The target is a short-chain dehydrogenase from Pseudomonadota.

Target sequence: MADAVNASPEKWREVIAINLDACYLVCRAAIPHMIAGGGGSIVNVSSISGMLGLPVAHAYTAAKAGMINLTRSLCVAYAKDNIRANCLAPGFIDTPMVASVINLFDDPKIADQLAPMRRPGTPEEMAYGCLYLASEEASYCNGSVLVIDGGSSARQ

Starting binder sequence: MSEVKKVVAYLTSSGNFGFRPKDSNVLFQVEVPKPVKSKEELKEILKDIFPGLEDEDIEVVELD

Co-folded model of the target and the binder:
Amino acid sequence: MADAVNASPEKWREVIAINLDACYLVCRAAIPHMIAGGGGSIVNVSSISGMLGLPVAHAYTAAKAGMINLTRSLCVAYAKDNIRANCLAPGFIDTPMVASVINLFDDPKIADQLAPMRRPGTPEEMAYGCLYLASEEASYCNGSVLVIDGGSSARQ
Amino acid sequence: MSEVKKVVAYLTSSGNFGFRPKDSNVLFQVEVPKPVKSKEELKEILKDIFPGLEDEDIEVVELD
């Protein structure tokens, strides 16, 4: 990951397109069908990196923050159409995307620095959050951000 | 959700996607580890998410 000065503007645009623009485009395409179907639930997976800054990956953090507030804007605009829109904000989840980082949890000192629970989350743990936000049990969640990060963002 | 029989997926030209099980009127957008290059690749991803789906159960809408 390059810092802000050495990162290319082309890479910046690519990251914005795949993360933020795509979120908008998918919602734009789906919402008319959801309205026709009587409403529904949008679940956008962001990241704790959309809530707190990283010293690298600046485009990613900006895009994930944009997704959070885009989701809020959509929830306000389409509540009248019985559409809820919420974000999931995962921390470190054991996926191929972060495979090189996951080994850092093997060192107890580093594991504690990455998350108070001292392990990565699982894809299943993230999926339960998505299912909750999609479900009728979350009927009053609208514009929310559900953090699933083992405590990473909860401490100074 | 585990019993999903039909899915509509929205694939962007940048290689990201969202998907909507027809039975539940829910739209999910999850993080992709790398850009999805084709609707065939997307169908394989969705079959991993929803075991029991076949290619004809997945409608892909390609977006700009």
């Amino acid at each position: 990951m390059a810092d802000a000065v050495n990162a290319s503007p082309e890479k910046w645009r690519e990251v914005i397109a795949i993360n933020l623009d795509a979120c908008y485009l998918v919602c734009r395409a789906a919402i008319p069908h959801m309205i026709a179907g009587g409403g529904g639930s949008i679940v956008n997976v962001s990241s704790i990196s959309g809530m707190l800054g990283l010293p690298v990956a600046h485009a990613y953090t900006a895009a994930k923050a944009g997704m959070i507030n885009l989701t809020r804007s959509l929830c306000v605009a389409y509540a009248k159409d019985n559409i809820r829109a919420n974000c999931l904000a995962p921390g470190f989840i054991d996926t191929p995307m972060v495979a090189s980082v996951i080994n850092l949890f093997d060192d107890p000192k580093i594991a504690d620095q990455l998350a108070p629970m001292r392990r990565p989350g699982t894809p299943e743990e993230m999926a339960y959050g998505c299912l909750y936000l999609a479900s009728e049990e979350a009927s009053y969640c609208n514009g929310s951000v559900l953090v699933i990060d083992g405590g990473s963002s909860a401490r100074q | 959700m585990s019993e999903v029989k039909k899915v509509v997926a929205y694939l962007t030209s940048s290689g990201n996607f969202g998907f909507r099980p027809k039975d539940s009127n829910v739209l999910f957008q999850v993080e992709v580890p790398k850009p999805v290059k084709s609707k065939e690749e997307l169908k394989e991803i969705l079959k991993d998410i929803f075991p029991g789906l076949e290619d004809e159960d997945i409608e892909v809408v390609e977006l700009d």

Every structure and outcome here is a computational prediction, and none comes from an assay.

The first trial puts glutamine in place of the binder's Asp64, and the design ranks about level with the start. Both side chains only graze the target's Leu25, so the charge at the end of the chain seems to matter little. The starting design remains the best so far.

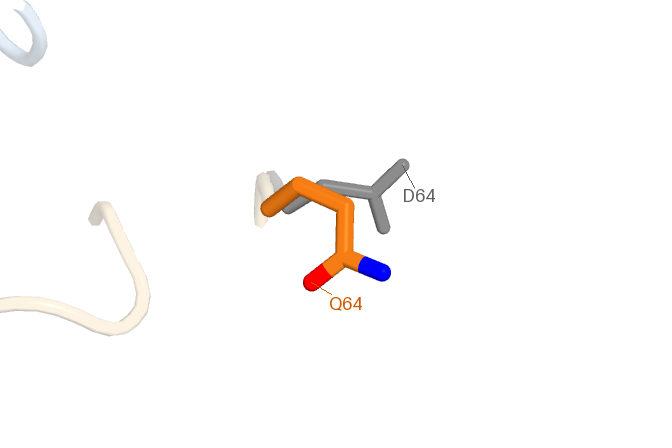
Glutamine in place of Asp64, with no target residue near enough to draw; in close-ups the old side chain is gray, the new one orange and target residues blue. Throughout, dashed lines are the polar contacts of just the one model drawn; the discussion ignores those that don't recur across predictions.

Lysine in place of the binder's Glu54 leaves predicted affinity essentially unchanged. Neither residue makes lasting contact with the target from this loop, which probably explains why reversing the charge is tolerated. The change is not kept.

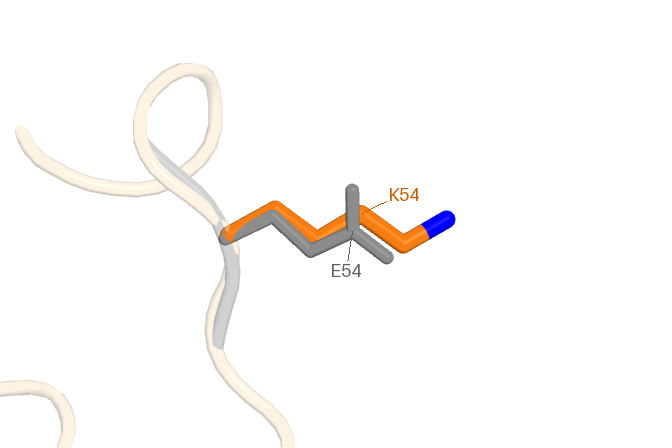
Lysine in place of Glu54, with no target residue near enough to draw.

With valine in place of the binder's Ser14, the design ranks far lower. This loop serine lies against the target's Ala17 and Ile18 and hydrogen-bonds to the Ala17 backbone. Valine touches both but cannot make the bond, and the binder's Thr12 also loses the target's Leu25. A branched, nonpolar group may fit poorly so close to the target's backbone.

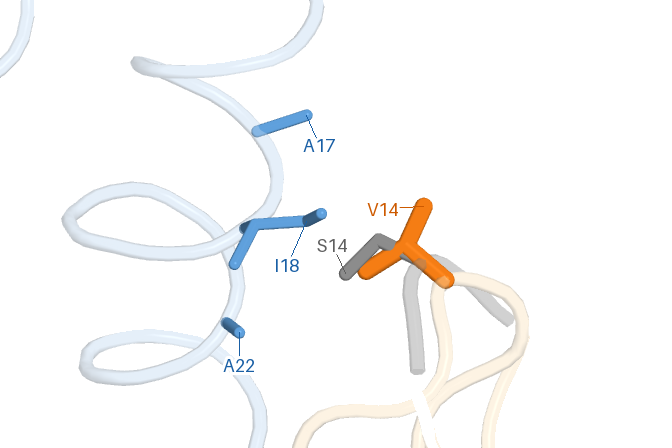
Valine in place of Ser14, with the target's Ala17, Ile18 and Ala22.

Histidine in place of the binder's Phe28, on its third strand, makes no real difference to the ranking. Phenylalanine rests against the target's Val43, Cys130 and Ala134, while histidine only brushes the first two. Close packing on this nonpolar patch appears dispensable, but the change gains nothing and is set aside.

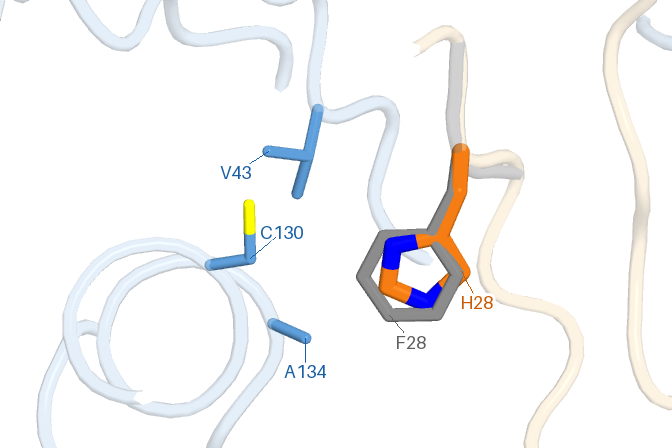
Histidine in place of Phe28, with the target's Val43, Cys130 and Ala134.

Leucine in place of the binder's Asn16 makes the design much less likely to bind, by the model. From the second strand, asparagine contacts the target's Ile18 and Ala22 and hydrogen-bonds to the Ile18 backbone. Leucine keeps the packing and adds the target's Asn19, but the bond goes, as does the contact between binder Thr12 and target Leu25. The site may dislike a purely nonpolar side chain.

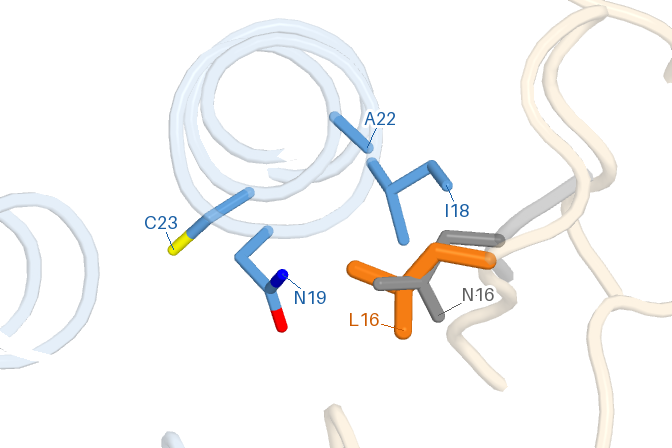
Leucine in place of Asn16, with the target's Ile18, Asn19, Ala22 and Cys23.

The next trial gives the binder tryptophan in place of Tyr10, isoleucine in place of Gly18, leucine in place of Val26 and valine in place of Glu31. It ranks far below the best design so far, and the model cannot place it reliably. Originally, Tyr10 covers the target's Val26, Ala29 and Ala30, Gly18 skims the target's Val26, and the binder's own Val26 meets target Ala134. Glu31 hydrogen-bonds to the target's Tyr60 and forms a salt bridge with its Lys64, neither of which valine can do. Crowding or lost polar partners could be responsible.

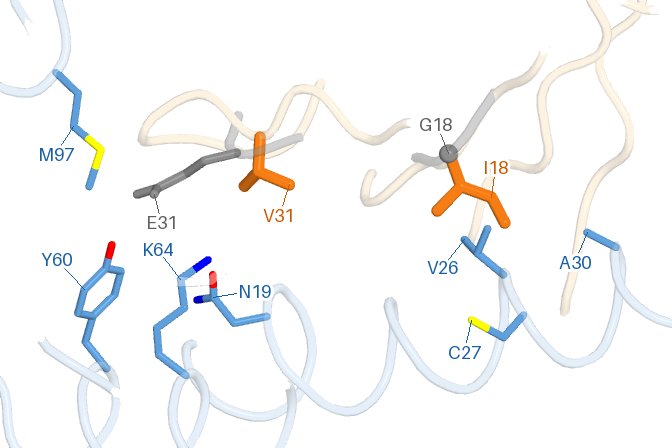
Valine in place of Glu31 and isoleucine in place of Gly18, laid onto the earlier pose, with target residues including Val26, Tyr60 and Lys64.

Methionine in place of Thr12, phenylalanine in place of Asn25, leucine in place of Gln29 and phenylalanine in place of Leu63 together lower the binder's predicted affinity sharply. No dependable pose emerges. In the starting design, Thr12 and Leu63 lie on the target helix that carries Leu25. Asn25 hydrogen-bonds to the target's backbone at Met34 and Gly39, and Gln29 does so at Cys23. Nonpolar replacements forfeit such side-chain bonds, though no single change can be blamed.

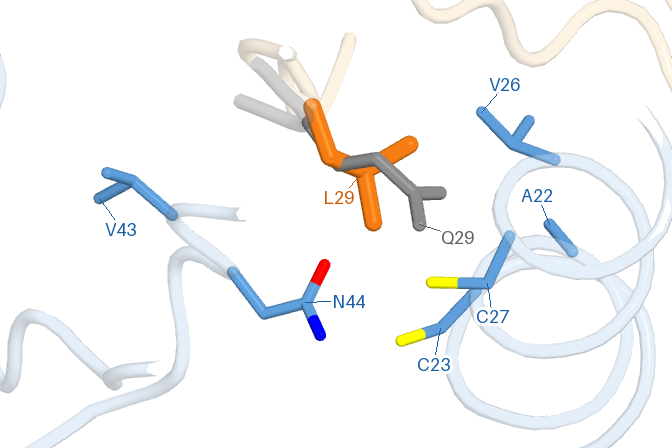
Leucine in place of Gln29, with target residues including Cys23, Val26, Val43 and Asn44.

With histidine in place of the binder's Asn16, the design is about as likely to bind as before, by the model. Histidine still touches the target's Ile18 and Ala22 but makes no bond to Ile18. Binder Ser14 also loses its bond to target Ala17, and binder Thr12 its contact with target Leu25. Those losses alone therefore cannot explain the earlier drops with valine at 14 and leucine at 16, and polarity or shape may count for more at 16. Asparagine stays.

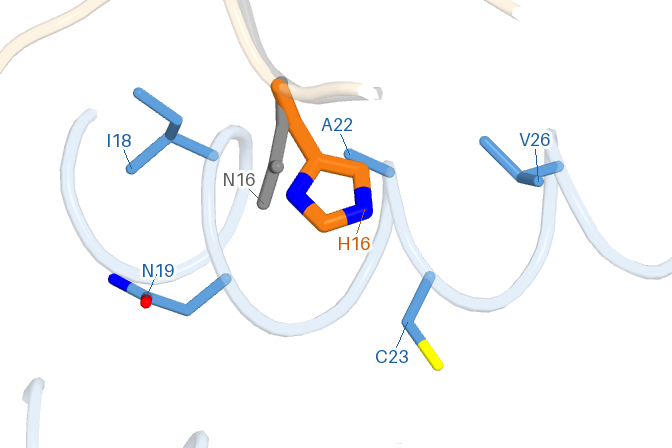
Histidine in place of Asn16, with target residues including Ile18, Asn19 and Ala22.

Asparagine in place of the binder's Phe28 ranks lower. Like histidine, it loses the target's Ala134 and hardly reaches Val43 and Cys130, so the contacts do not separate the two outcomes. Perhaps a flat ring covers this patch, or supports the strand, better than a small amide.

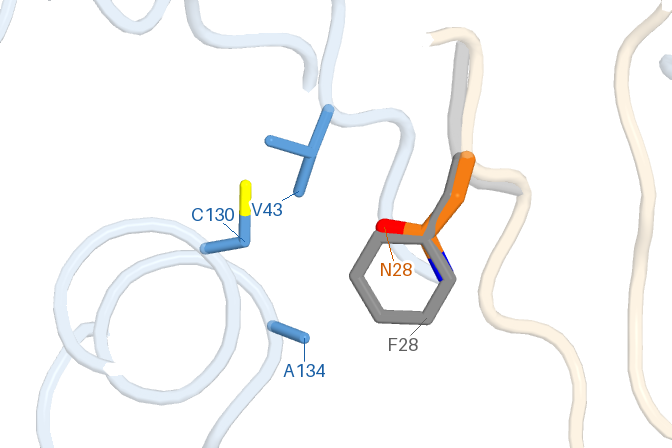
Asparagine in place of Phe28, with the target's Val43, Cys130 and Ala134.

A binder with leucine in place of Met1, isoleucine in place of Thr12, lysine in place of Arg20 and histidine in place of Leu27 has much lower predicted affinity. Its position on the target is uncertain. Met1 has no stable contact to lose, Thr12 meets the target's Ala22 and Leu25, and Arg20 leans on its His33. Leu27 sits in a hydrophobic pocket formed by the target's Val26, Cys27, Ala30, Met34 and Ile42, so a polar ring there is a plausible culprit, though it is not tested alone.

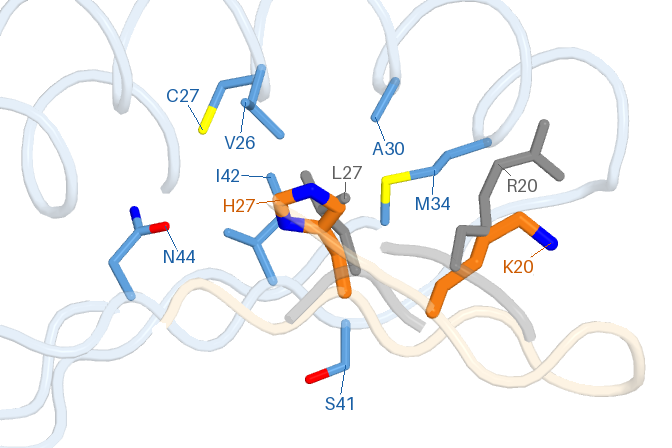
Histidine in place of Leu27 and lysine in place of Arg20, with target residues including Val26, Ala30, Met34 and Ile42.

Another trial combines valine in place of the binder's Ser14, tyrosine in place of Asn25, tryptophan in place of Gln29 and serine in place of Pro35. The ranking falls steeply, and the model settles on no clear arrangement. Valine at 14 is already costly alone. The aromatic rings replace amides that bond to the target's backbone, and Pro35 ordinarily touches the target's Ile18, but any added cost cannot be separated out.

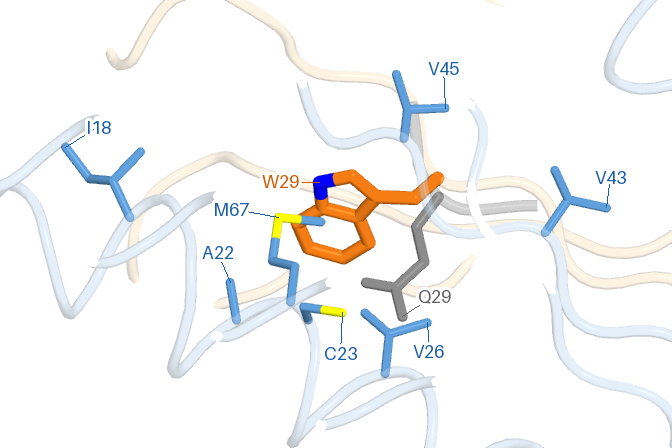
Tryptophan in place of Gln29, with target residues including Cys23, Val26, Val43 and Val45.

Given phenylalanine in place of Tyr10, tryptophan in place of Leu27, leucine in place of Glu31 and tyrosine in place of Pro33, the binder is far less likely to bind, by the model. There is no trustworthy pose to inspect. Tyr10 loses only a hydroxyl, and Pro33 has just a glancing contact with the target's Met97. Likelier causes are tryptophan overfilling the Leu27 pocket and leucine lacking a charge for the target's Lys64.

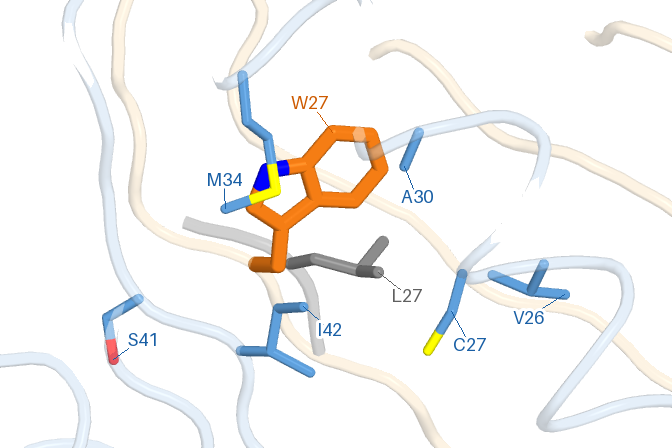
Tryptophan in place of Leu27, laid onto the earlier pose, with target residues including Val26, Ala30, Met34 and Ile42.

Isoleucine in place of the binder's Ser14, leucine in place of Asn16, valine in place of Gln29 and tryptophan in place of Glu31 bring a large drop in predicted affinity. Again the binder cannot be placed with confidence. Each change turns a hydrogen-bonding side chain at the interface into a hydrophobic one, and leucine at 16 is damaging even alone. The starting design is still the best so far.

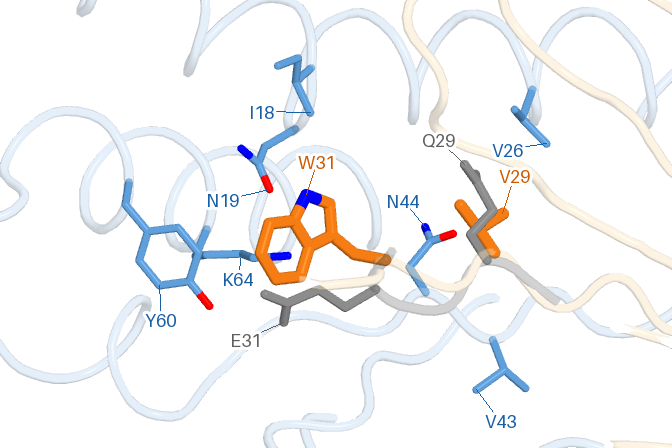
Valine in place of Gln29 and tryptophan in place of Glu31, with target residues including Val26, Asn44, Tyr60 and Lys64.

With asparagine in place of Gln29, proline in place of Val30, lysine in place of Glu54 and glutamine in place of Asp64, the binder ranks higher. All are carried forward in the new best design so far. Asn29 gives up the target's Cys23 but keeps its Val26, the hydrogen bond to Asn44 and the backbone pairing with Val43 and Val45. Pro30 touches target Val45 more lightly than valine does. Binder Ser14 loses its bond to target Ala17, and binder Glu31 no longer packs against target Tyr60.

These contacts do not explain the gain. The changes at 54 and 64 are neutral alone, which points tentatively to 29 and 30, where proline might stiffen the exit from the strand.

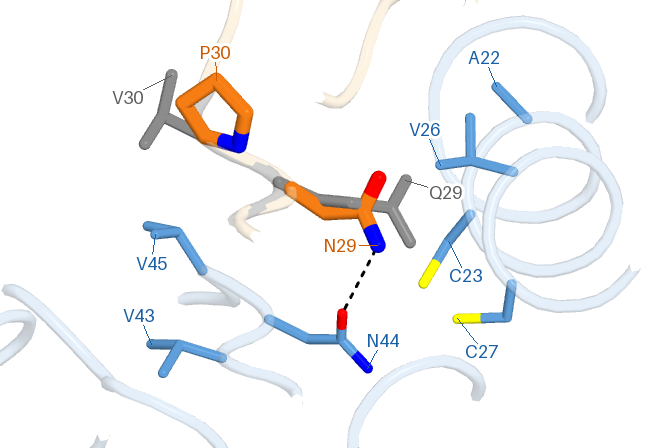
Asparagine in place of Gln29 and proline in place of Val30, with target residues including Cys23, Val43, Asn44 and Val45.

Isoleucine in place of the binder's Pro21 raises predicted affinity, and this becomes the best design so far. Neither residue has a persistent target contact. Elsewhere, the binder's Met1 reaches target Leu131 and its Asn29 meets target Cys23, while its Asn25 and Pro35 stop packing against target Gly39 and Ile18, respectively. The benefit is probably indirect, since isoleucine suits a strand better than proline and may steady the binder's sheet.

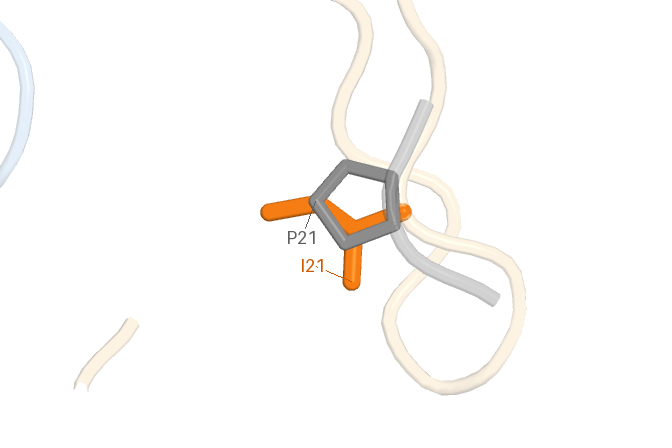
Isoleucine in place of Pro21, with no target residue near enough to draw.

Leucine in place of Tyr10, valine in place of both Leu27 and Phe28, and glutamine in place of Glu31 make the binder less likely to bind, by the model. Leu10 retains only the target's Val26. Val27 keeps its backbone pairing but falls short of the target's Val26 and Cys27, and Val28 merely grazes its Val43. Gln31 trades the target's Tyr60, Lys64 and Met97 for Val45. Thinner packing and the missing salt bridge may both contribute, and the changes are dropped.

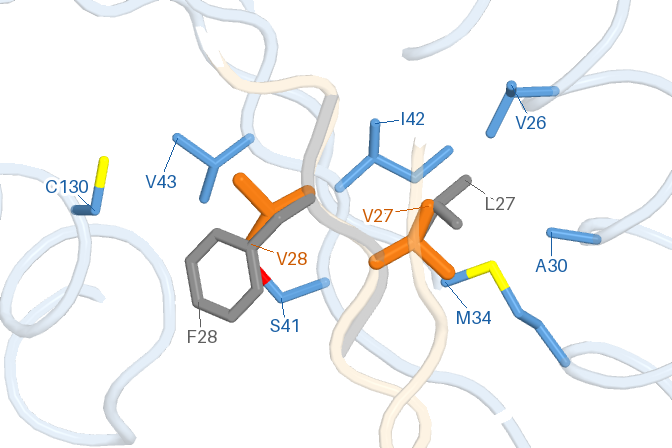
Valine in place of both Leu27 and Phe28, with target residues including Val26, Met34, Val43 and Cys130.

Proline in place of the binder's Asn29 ranks far below the best design so far. The backbone hydrogen bonds to the target's Val43 and Val45 disappear, along with the bond to Asn44. Binder Pro29 and Pro30 find new packing around the target's Cys23, but binder Leu27, Phe28 and Glu31 lose target Val26, Ala134 and the Tyr60 bond, respectively. Proline has no backbone NH to donate, so it probably breaks the strand pairing, which extra packing does not make up for.

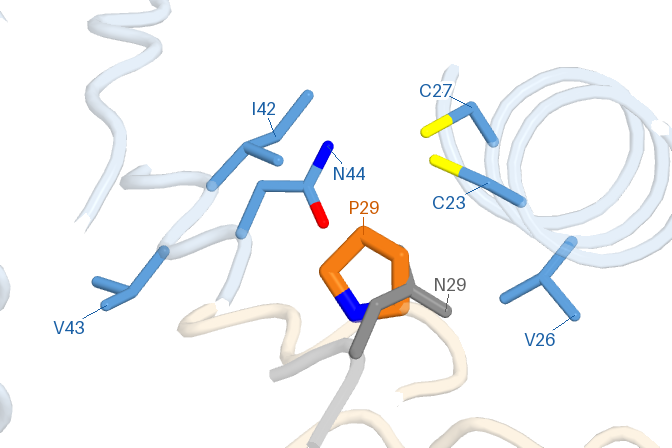
Proline in place of Asn29, with target residues including Cys23, Cys27, Val43 and Asn44.

Predicted affinity is much lower with asparagine in place of the binder's Ser14, aspartate in place of Asn25, and serine in place of both Asn29 and Pro33. Asn14 still meets the target's Ile18, and Ser33 its Met97. Asp25 keeps its backbone pairing with target Ser41 but loses Met34 and the bond to the Gly39 backbone, perhaps because a carboxylate cannot donate as an amide does. Ser29 retains its hydrogen bonds but no longer reaches target Cys23 or Val26. Strand pairing alone appears insufficient.

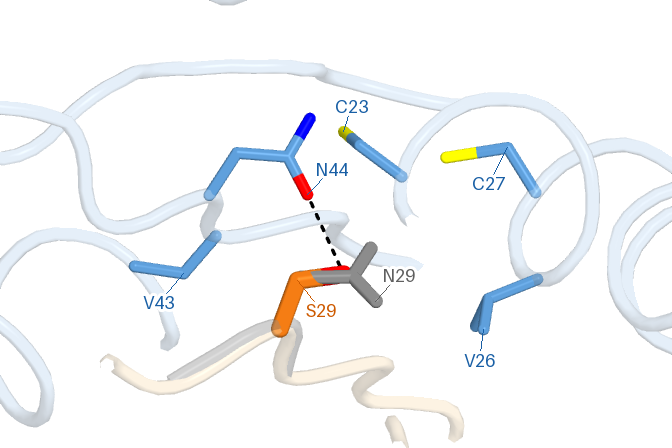
Serine in place of Asn29, with target residues including Cys23, Val26, Val43 and Asn44.

The best design overall carries Ile21, Asn29, Pro30, Lys54 and Gln64. It ranks higher than the start, and its interface is predicted with confidence.

Final binder sequence: MSEVKKVVAYLTSSGNFGFRIKDSNVLFNPEVPKPVKSKEELKEILKDIFPGLKDEDIEVVELQ

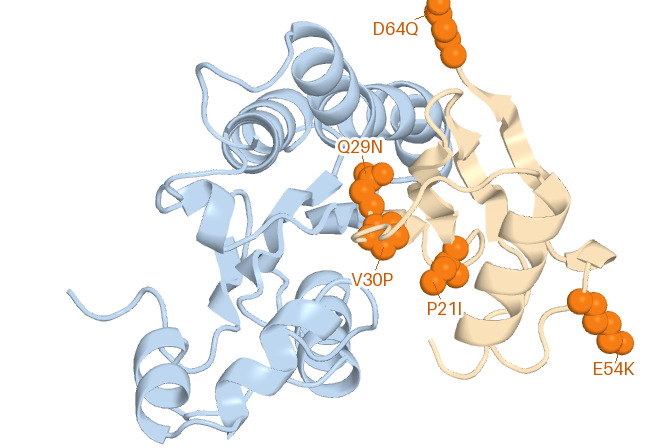
The whole final complex, with the target pale blue, the binder pale orange and side chains that differ from the start as orange spheres.

For this target, the predictions favor a binder strand that pairs, through positions 25, 27 and 29, with the target's backbone at Ser41, Val43 and Val45. The best design has small amides at 25 and 29, leucine filling the pocket at 27, and glutamate at 31 facing the target's Tyr60 and Lys64, while its Tyr10, Thr12 and Leu63 cover the target helix from Ala22 to Ala30. These side-chain preferences are tentative, since they rest mostly on combined changes.

Single changes favor a ring, phenylalanine or histidine, at binder position 28, serine at 14, asparagine or histidine at 16, and isoleucine over proline at 21. Positions 54 and 64 tolerate the changes of charge tried. The predictions argue against proline at 29, although the best design has one next door at 30, and against asparagine at 28, valine at 14, leucine at 16 and wholesale replacement of polar interface residues with hydrophobic ones.